Client: Which surface of bacterial HldE does this minibinder cover?

Consultant: A hydrophobic patch of strands and neighbouring helices, bordered by charged side chains and exposed backbone. All structures and mutation effects here are computed, not measured.

Client: The target sequence is: MIEQRKKIIVYTVGVWDMFHIGHLKLLKAAKALGDLLIVGVNTDALVKEYKGHYPLLCWEDRAAVVEACRFVDMVIPAVSLEKDKLLEEIDADILVHGNDKKILGHDYMIRNNRRVVYLPYTEGRSSSTLRKTLKRYYEEQIRMESGRA

The 79-residue starting binder is: MIGMLFVRVRINGEIEFLRSKLKGNLTEELARRYVKVLVKFAARSFPEYSDAEVESFERVEEDGELYLDANAIAIPKEQ

This is the structural model for those sequences.
Amino acid sequence: MIEQRKKIIVYTVGVWDMFHIGHLKLLKAAKALGDLLIVGVNTDALVKEYKGHYPLLCWEDRAAVVEACRFVDMVIPAVSLEKDKLLEEIDADILVHGNDKKILGHDYMIRNNRRVVYLPYTEGRSSSTLRKTLKRYYEEQIRMESGRA
Amino acid sequence: MIGMLFVRVRINGEIEFLRSKLKGNLTEELARRYVKVLVKFAARSFPEYSDAEVESFERVEEDGELYLDANAIAIPKEQ
Repeated sequence: MIEQRKKIIVYTVGVWDMFHIGHLKLLKAAKALGDLLIVGVNTDALVKEYKGHYPLLCWEDRAAVVEACRFVDMVIPAVSLEKDKLLEEIDADILVHGNDKKILGHDYMIRNNRRVVYLPYTEGRSSSTLRKTLKRYYEEQIRMESGRA
Repeated sequence: MIGMLFVRVRINGEIEFLRSKLKGNLTEELARRYVKVLVKFAARSFPEYSDAEVESFERVEEDGELYLDANAIAIPKEQ
């Protein structure tokens, strides 16, 4: 008989705009750390507030795509960069962050004898990288279509 | 052991049963923690509510399937 171990709730949060393989790999790694993965999806208002512009896709669409990911068990709106109350409410055992800079909520987790795991972009594609690739692709297509010399 | 646990949730009787089929190794203990979070965010999606708390859980077996039934109370926003 395998001894029953404590069940682990993992939380991670992001914008998840233009969902790509880097997002998928992060969510897969986060799910592997526990039994239930809850993912926060930043609201349009929150993103506008701290980035100065809206995401390309609305919250509903970004949340729907994240929720469809097989590793994700629940999606919630993230309305603030502050996480302490939220982390307490969801009873998170592990907070996962997708880069190496200290995340808000780190001190709360450590103070409460819980874990924070940083999963930096080691194989990462990013929305910025994808956008640059698309820009180059369409610039080349326009050049080829107009190149009659 | 590893099986499909269905969750059915009622909030103030005004939100109908939400049937959920959770993935993987869901124990009843984990399902209860899941539902406590679910009802909070479900209630917050309505303008008249600020939160919700689970009032009761009941294990129900129907047609060979196992259910965790939950009744929750939504907390009105302060007027």

Each trial mutates the best binder so far, the template. The first puts asparagine in place of loop residue Thr27, which touches target Lys7, and lysine in place of helix residue Arg33. That arginine touches target Ile9, salt-bridges Asp91 and Asp93, and hydrogen-bonds to the Lys7 and Asp91 backbone. Would binding stay the same?

Consultant: No, it is predicted to decrease sharply. No reliable pose emerges. Disturbing the arginine's network may contribute, but neither mutation can be blamed alone.

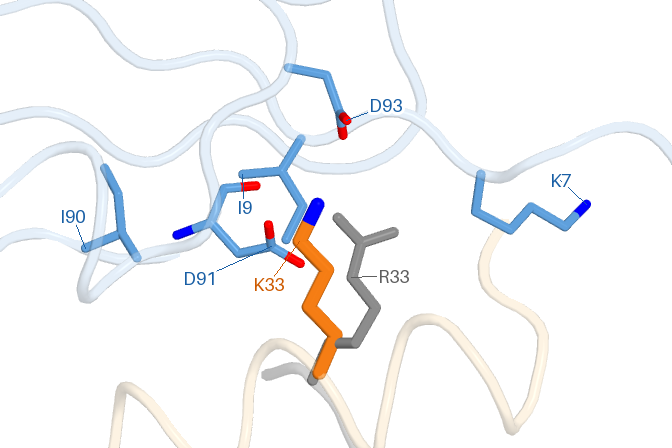
Lysine (orange) in place of Arg33 (gray), overlaid on the template's pose, with target Lys7, Ile9, Asp91 and Asp93 (blue). These views use one predicted model apiece and draw its polar contacts as dashes; some don't hold up in repeat predictions, and the text doesn't count them.

Client: Does affinity fall with phenylalanine in place of Gly24, a loop residue without steady contact, and aspartate in place of Thr27, against target Lys7?

Consultant: No, predicted affinity increases, and this becomes the template. Asp27 adds a salt bridge to target Lys7, while Phe24 finds no steady partner and binder Lys23 loses its contacts. The charge pair is a plausible cause, though the mutations are not separated.

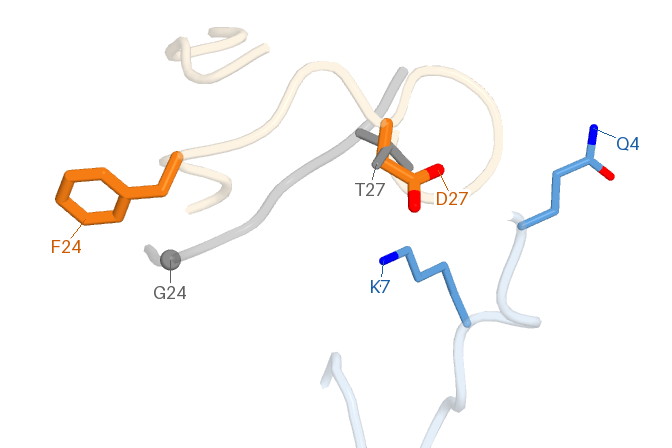
Aspartate in place of Thr27 and phenylalanine in place of Gly24, with target Gln4 and Lys7.

Client: Is methionine in place of Glu16, with aspartate in place of Asn71, an upgrade? Both are strand positions without steady target contact.

Consultant: No, more of a predicted sidegrade, so the template stays. Neither new side chain engages the target, which probably explains it.

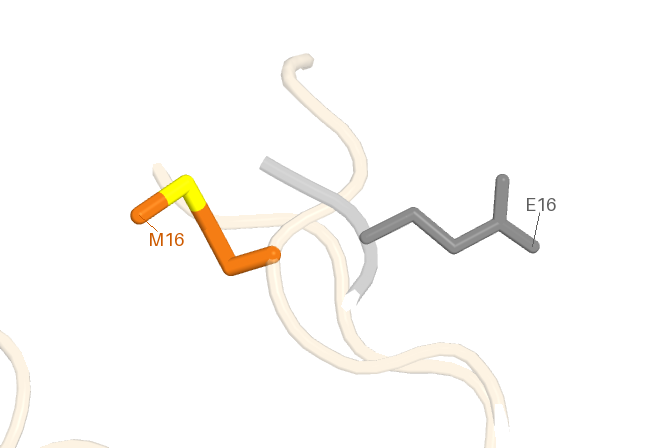
Methionine in place of Glu16, with no target residue close enough to draw.

Client: Does binding improve with proline in place of Arg33, partner of the target's two aspartates, and isoleucine in place of Leu38, which grazes target Met74?

Consultant: No, predicted binding declines steeply, and the binder cannot be placed with confidence. Proline cannot form those salt bridges and probably distorts the first helix, which holds both positions.

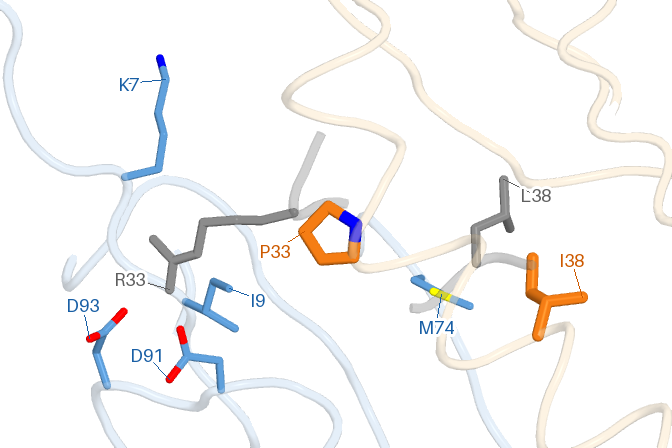
Proline in place of Arg33 and isoleucine in place of Leu38, with target Met74, Asp91 and Asp93.

Client: Binder Asp27 pairs with target Lys7, and helix residue Arg44 with target Glu89. Is binding lower or higher with arginine in place of Asp27 and tyrosine in place of Arg44?

Consultant: Much lower, as modelled. There is no dependable pose, but neither salt bridge could survive, and Arg27 may repel the target's lysine.

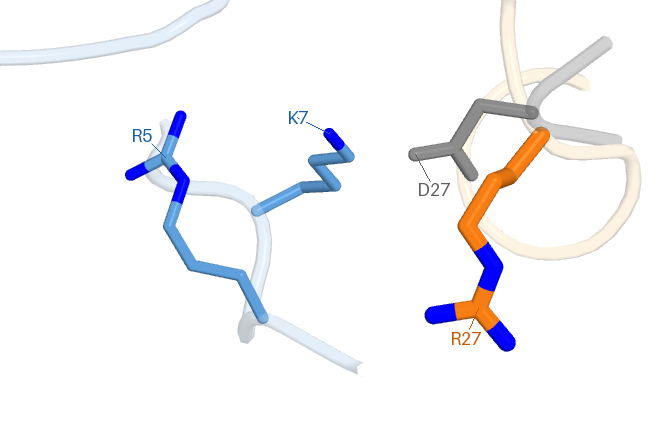
Arginine in place of Asp27, overlaid on the template's pose, with target Arg5 and Lys7.

Client: On the binder's helix, Leu30 rests against target Lys7, Asp35 and Leu36, and Tyr34 against target Leu36 and Met74. Briefly: phenylalanine in place of Leu30, asparagine in place of Tyr34, and binding?

Consultant: The pair badly impairs predicted binding and leaves the pose uncertain. Phenylalanine may be too bulky, and asparagine too small and polar for that hydrophobic surface.

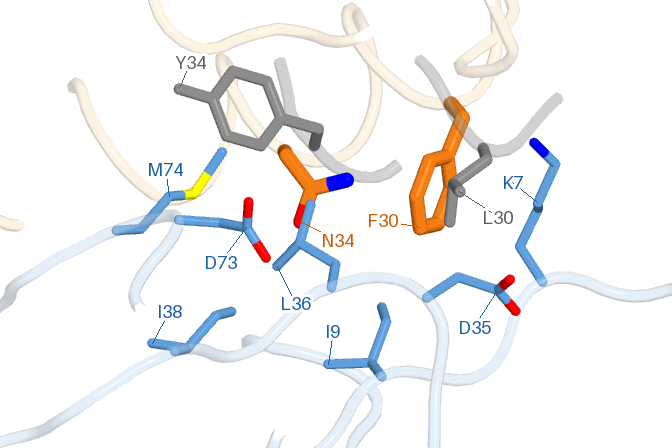
Phenylalanine in place of Leu30 and asparagine in place of Tyr34, with target Lys7, Asp35, Leu36 and Met74.

Client: Take glutamine in place of Arg33, beside the target's aspartates, and histidine in place of Tyr34, on target Leu36 and Met74. With only those differences, would binding hold?

Consultant: No, it is expected to drop greatly. No convincing pose appears. Losing the positive charge and making the ring more polar could both matter.

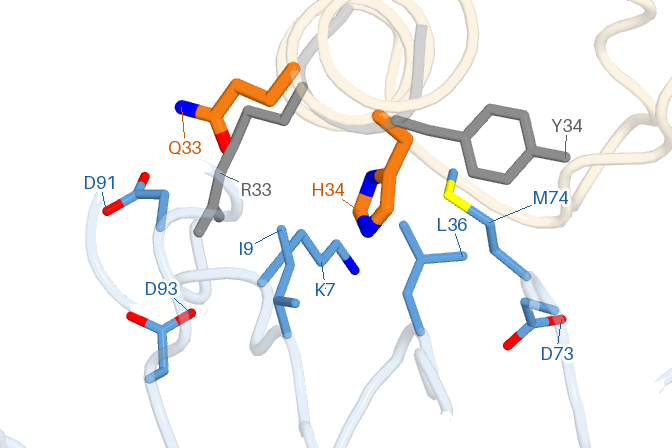
Glutamine in place of Arg33 and histidine in place of Tyr34, overlaid on the template's pose, with target Leu36, Met74, Asp91 and Asp93.

Client: Binder strand residue Lys21 hydrogen-bonds to the target's Val72 backbone, and Leu30 meets target Lys7, Asp35 and Leu36. Do methionine in place of Lys21 and tyrosine in place of Leu30 reduce affinity?

Consultant: Yes, computed affinity decreases markedly. Met21 loses the hydrogen bond, Tyr30 keeps only target Asp35, and binder Asp27 stops packing against target Lys7. A ring seems to fit poorly at position 30, though the lost bond may also count.

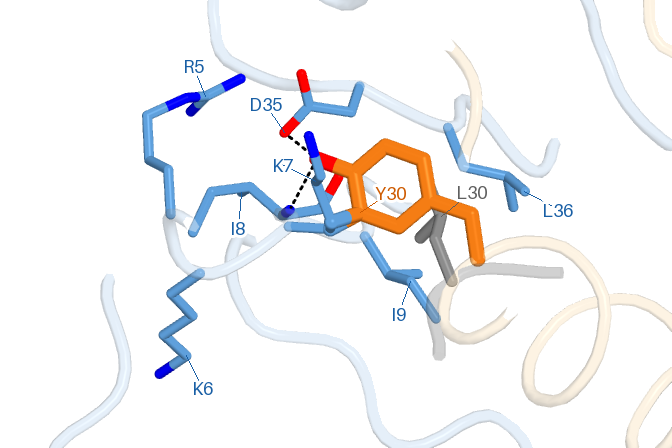
Tyrosine in place of Leu30, with target Lys7, Ile9, Asp35 and Leu36.

Client: Is glutamate in place of loop residue Leu5, with methionine in place of Glu16, an upgrade? Neither old residue has a steady target partner.

Consultant: Yes, a predicted upgrade, and both enter the template. The pose shifts: Glu5 makes a backbone hydrogen bond to target Glu67, binder Phe6 settles against target Glu67 and Ala68, and binder Lys23 bonds to that glutamate's backbone. Met16 was part of a neutral pair earlier, so Glu5 is the likelier contributor.

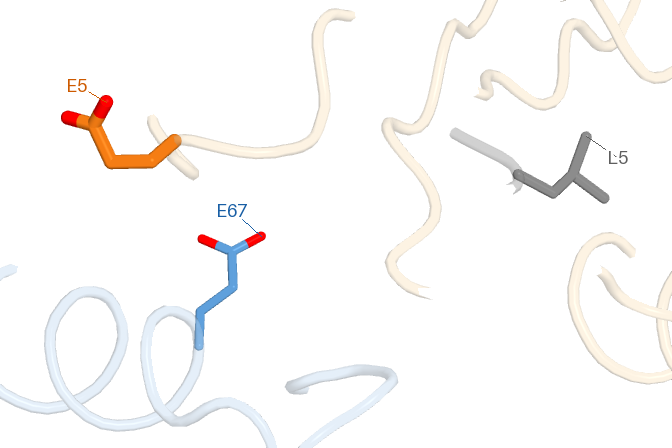
Glutamate in place of Leu5, with the old binder overlaid on the new pose, beside target Glu67.

Client: Against this template, does binding improve with isoleucine in place of Leu30, now on target Lys7 and Asp35, and glutamate in place of Arg33, which bridges target Asp91 and Asp93?

Consultant: No, modelled binding declines severely, with no trustworthy pose. Glutamate probably repels both aspartates. Isoleucine's share is unknown.

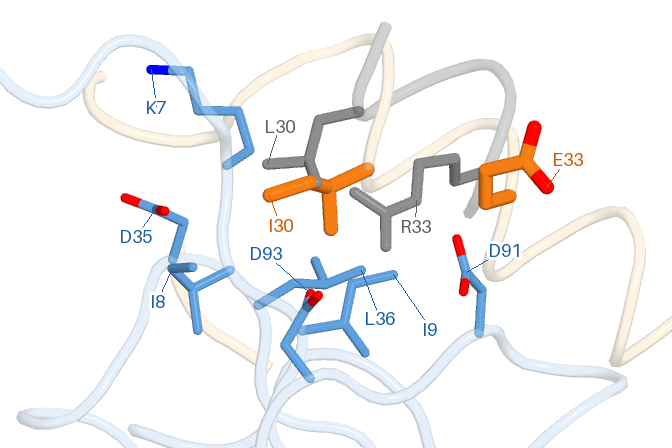
Glutamate in place of Arg33 and isoleucine in place of Leu30, overlaid on the template's pose, with target Lys7, Asp35, Asp91 and Asp93.

Client: The binder's helix lays Phe41 on target Ile76, Pro77 and Leu86, and pairs Arg44 with target Glu89. Is binding lower or higher with glutamate in place of each?

Consultant: Far lower in the prediction. Of the three packing partners, Glu41 keeps only Ile76, and binder Tyr34 loses a hydrogen bond to the target's Asp73 backbone. Both glutamates sit near target Glu89, so repulsion likely compounds the lost packing.

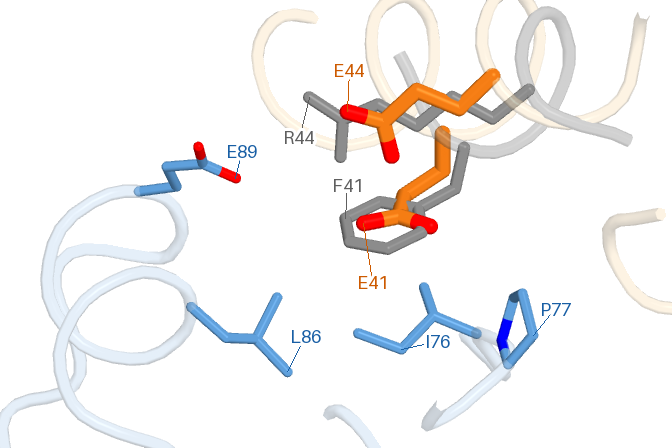
Glutamates in place of Phe41 and Arg44, with target Ile76, Pro77, Leu86 and Glu89.

Client: Binder loop residue Phe6 touches target Glu67 and Ala68, and Arg33 retains its network around the aspartates. Briefly: arginine in place of Phe6, lysine in place of Arg33, and binding?

Consultant: Essentially no predicted effect, so the template stays. Lys33 keeps target Ile9 and the Asp91 salt bridge, but loses Asp93 and the backbone bonds. Arg6 salt-bridges target Glu67 and bonds to the Asp73 backbone, which binder Tyr34 releases, while binder Val37 gains target Ile38. The gains may offset the losses. Lysine, part of a damaging pair earlier, appears tolerable in this setting.

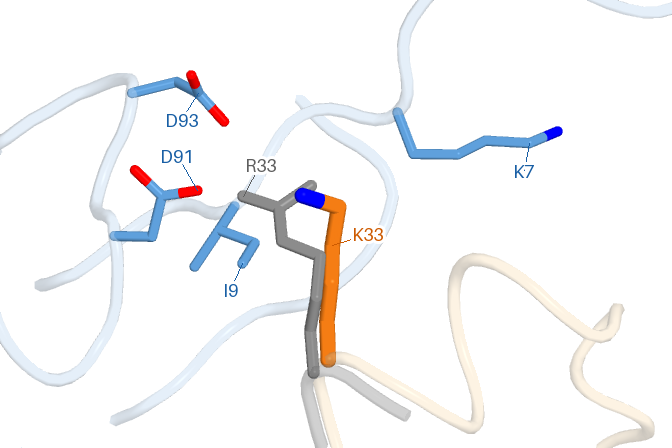
Lysine in place of Arg33, with target Lys7, Ile9, Asp91 and Asp93.

Client: Would binding be unchanged with phenylalanine in place of Arg33, by the target's aspartates, and tyrosine in place of Phe41, on target Ile76, Pro77 and Leu86?

Consultant: No, a large decrease is predicted, and the pose is unresolved. Phenylalanine cannot pair with aspartates, and tyrosine's hydroxyl may be unwelcome among hydrophobic neighbours.

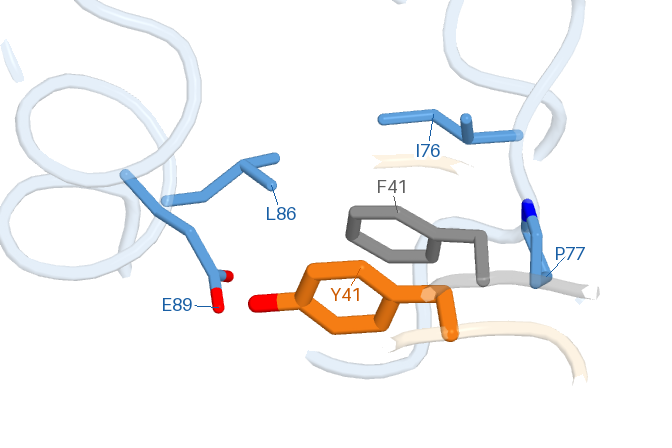
Tyrosine in place of Phe41, overlaid on the template's pose, with target Ile76, Pro77, Leu86 and Glu89.

Client: Binder loop residue Lys23 bonds to the backbone of target Glu67, Cys69 and Val72 and leans on Arg70. Binder helix residue Lys40 touches target Glu89. Do glutamate in place of Lys23 and methionine in place of Lys40 reduce affinity?

Consultant: Yes, predicted affinity falls sharply. Met40 preserves its contact, but Glu23 holds none steadily. The backbone carbonyls probably need a hydrogen-bond donor, which glutamate's side chain lacks.

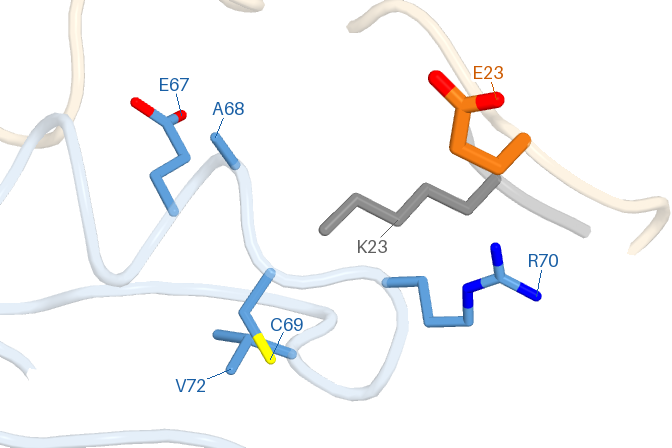
Glutamate in place of Lys23, with target Glu67, Cys69, Arg70 and Val72.

Client: In the binder's loops, Met4 lies against target Ala63 and Glu67, while Phe24 brushes target Lys31 and Asp73. Is glutamate in place of each an upgrade?

Consultant: No, a major predicted downgrade. Neither glutamate keeps a steady contact, and the pose shifts, costing binder Phe6 its packing and binder Lys23 its bond to target Glu67. Extra negative charge may suit this acidic neighbourhood poorly.

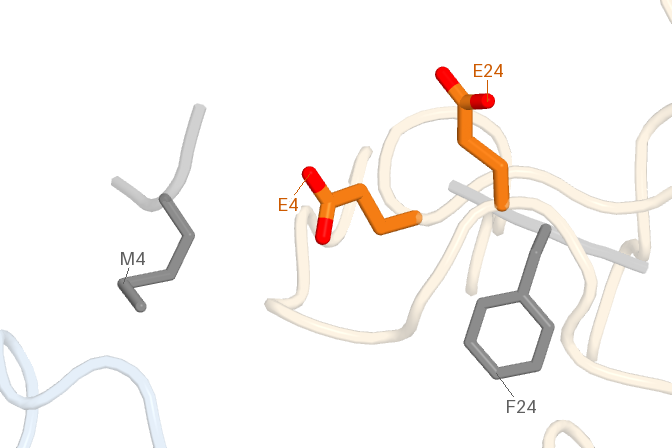
Glutamates in place of Met4 and Phe24, with the old binder overlaid on the new pose and no target residue close enough to draw.

Client: Does binding improve with tyrosine in place of Met4, on target Ala63 and Glu67, and threonine in place of Lys23, which holds the backbone around target Cys69?

Consultant: No, computed binding declines. Tyr4 only skims target Trp59 and Glu67, and Thr23 just reaches target Asp73. Threonine is probably too short to reproduce lysine's bonds, though both positions lose contact.

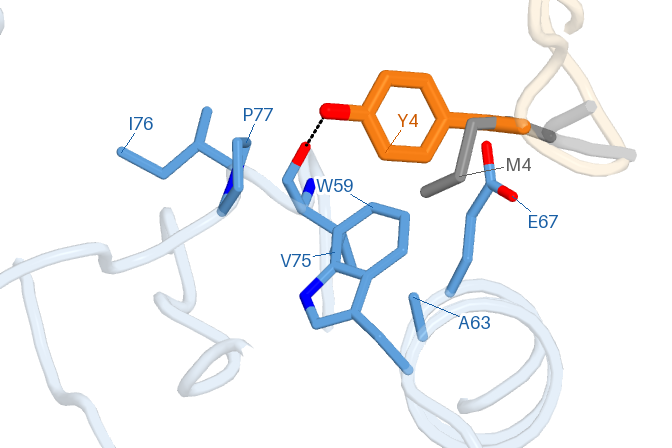
Tyrosine in place of Met4, with target Trp59, Ala63 and Glu67.

Client: Is binding lower or higher with tyrosine in place of that backbone-binding Lys23 and isoleucine in place of Tyr34, which contacts target Leu36, Met74 and the Asp73 backbone?

Consultant: Predicted binding is much lower. In a shifted pose, Ile34 packs against target Leu36, Ile38 and Met74, and binder Leu30 gains target Ile9. However, Tyr23 has no steady partner and binder Phe6 loses its packing. The new hydrophobic contacts apparently cannot compensate.

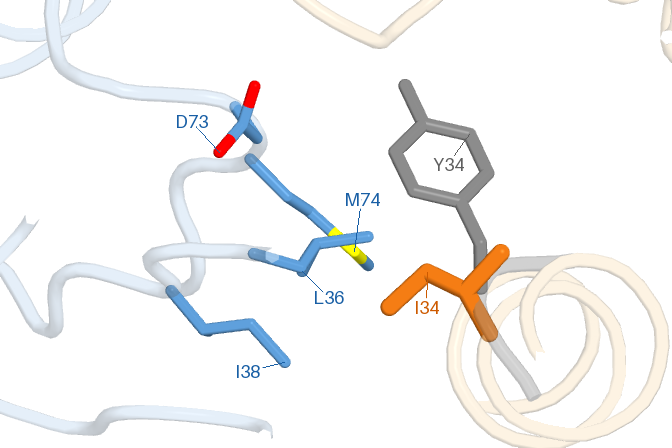
Isoleucine in place of Tyr34, with target Leu36, Ile38, Asp73 and Met74.

Client: Briefly, what happens to binding with asparagine in place of Arg33, at the target's aspartates, and valine in place of Leu38, now resting on target Met74?

Consultant: It is heavily impaired in the prediction, with no reliable pose. Both side chains shorten, and the missing positive charge is again a likely factor.

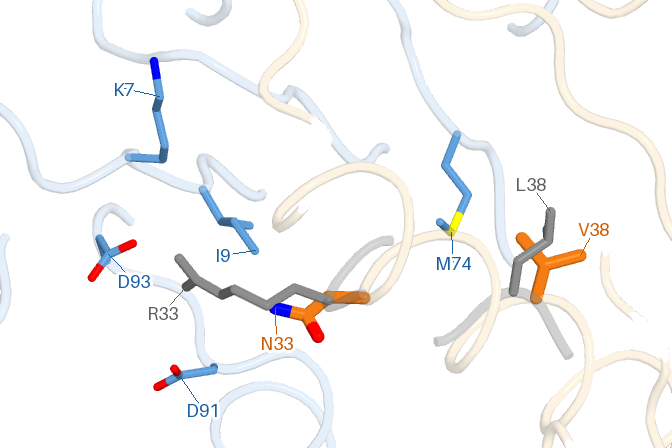
Asparagine in place of Arg33 and valine in place of Leu38, overlaid on the template's pose, with target Met74, Asp91 and Asp93.

Client: Would binding remain the same with proline in place of loop residue Asn25 and phenylalanine in place of strand residue Arg59? Neither steadily touches the target.

Consultant: No, it is predicted to increase, and both join the template. Neither new residue engages the target, and binder Phe6, Tyr34 and Phe41 lose target Ala68, Asp73 and Pro77, respectively. The contacts don't explain the gain, although proline might stiffen the loop.

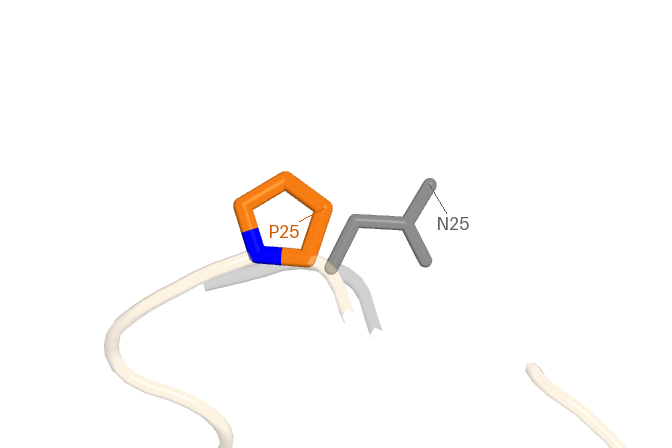
Proline in place of Asn25, with no target residue close enough to draw.

Client: Which design is best overall?

Consultant: That template, which carries Glu5, Met16, Phe24, Pro25, Asp27 and Phe59. It is predicted to bind far better than the start, with a confidently modelled interface. Its sequence is: MIGMEFVRVRINGEIMFLRSKLKFPLDEELARRYVKVLVKFAARSFPEYSDAEVESFEFVEEDGELYLDANAIAIPKEQ

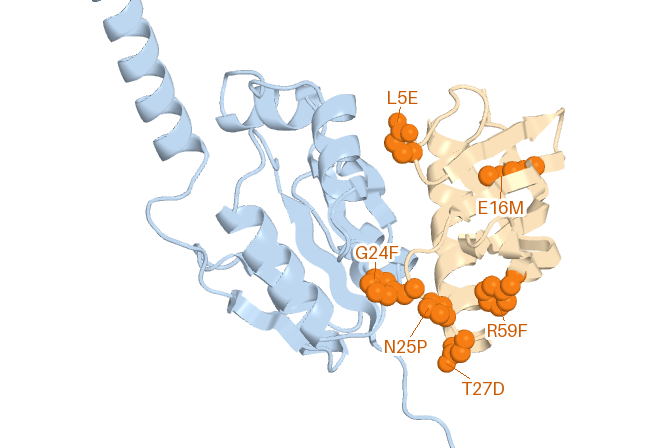
The final complex, with the target pale blue, the binder pale orange and side chains that differ from the start as orange spheres.

Client: What does this target want from a binder?

Consultant: The predictions favor a helix presenting a hydrophobic face, here Leu30, Tyr34, Val37, Leu38 and Phe41, to target Leu36, Met74, Ile76, Leu86 and Ile90. Around it they favor complementary charges: binder Arg33 for target Asp91 and Asp93, binder Arg44 for target Glu89, and binder Asp27 for target Lys7. The target's backbone at Glu67, Cys69 and Val72 suits a long, positive donor like binder Lys23, supported by backbone bonds from binder positions 5 and 6.

Because the mutations come in pairs, individual preferences remain inferences. Still, the predictions argue against losing the positive charge at binder positions 23, 33 or 44, reversing the charge at 27, placing aromatic rings at 30, or putting small polar or charged side chains on the hydrophobic face.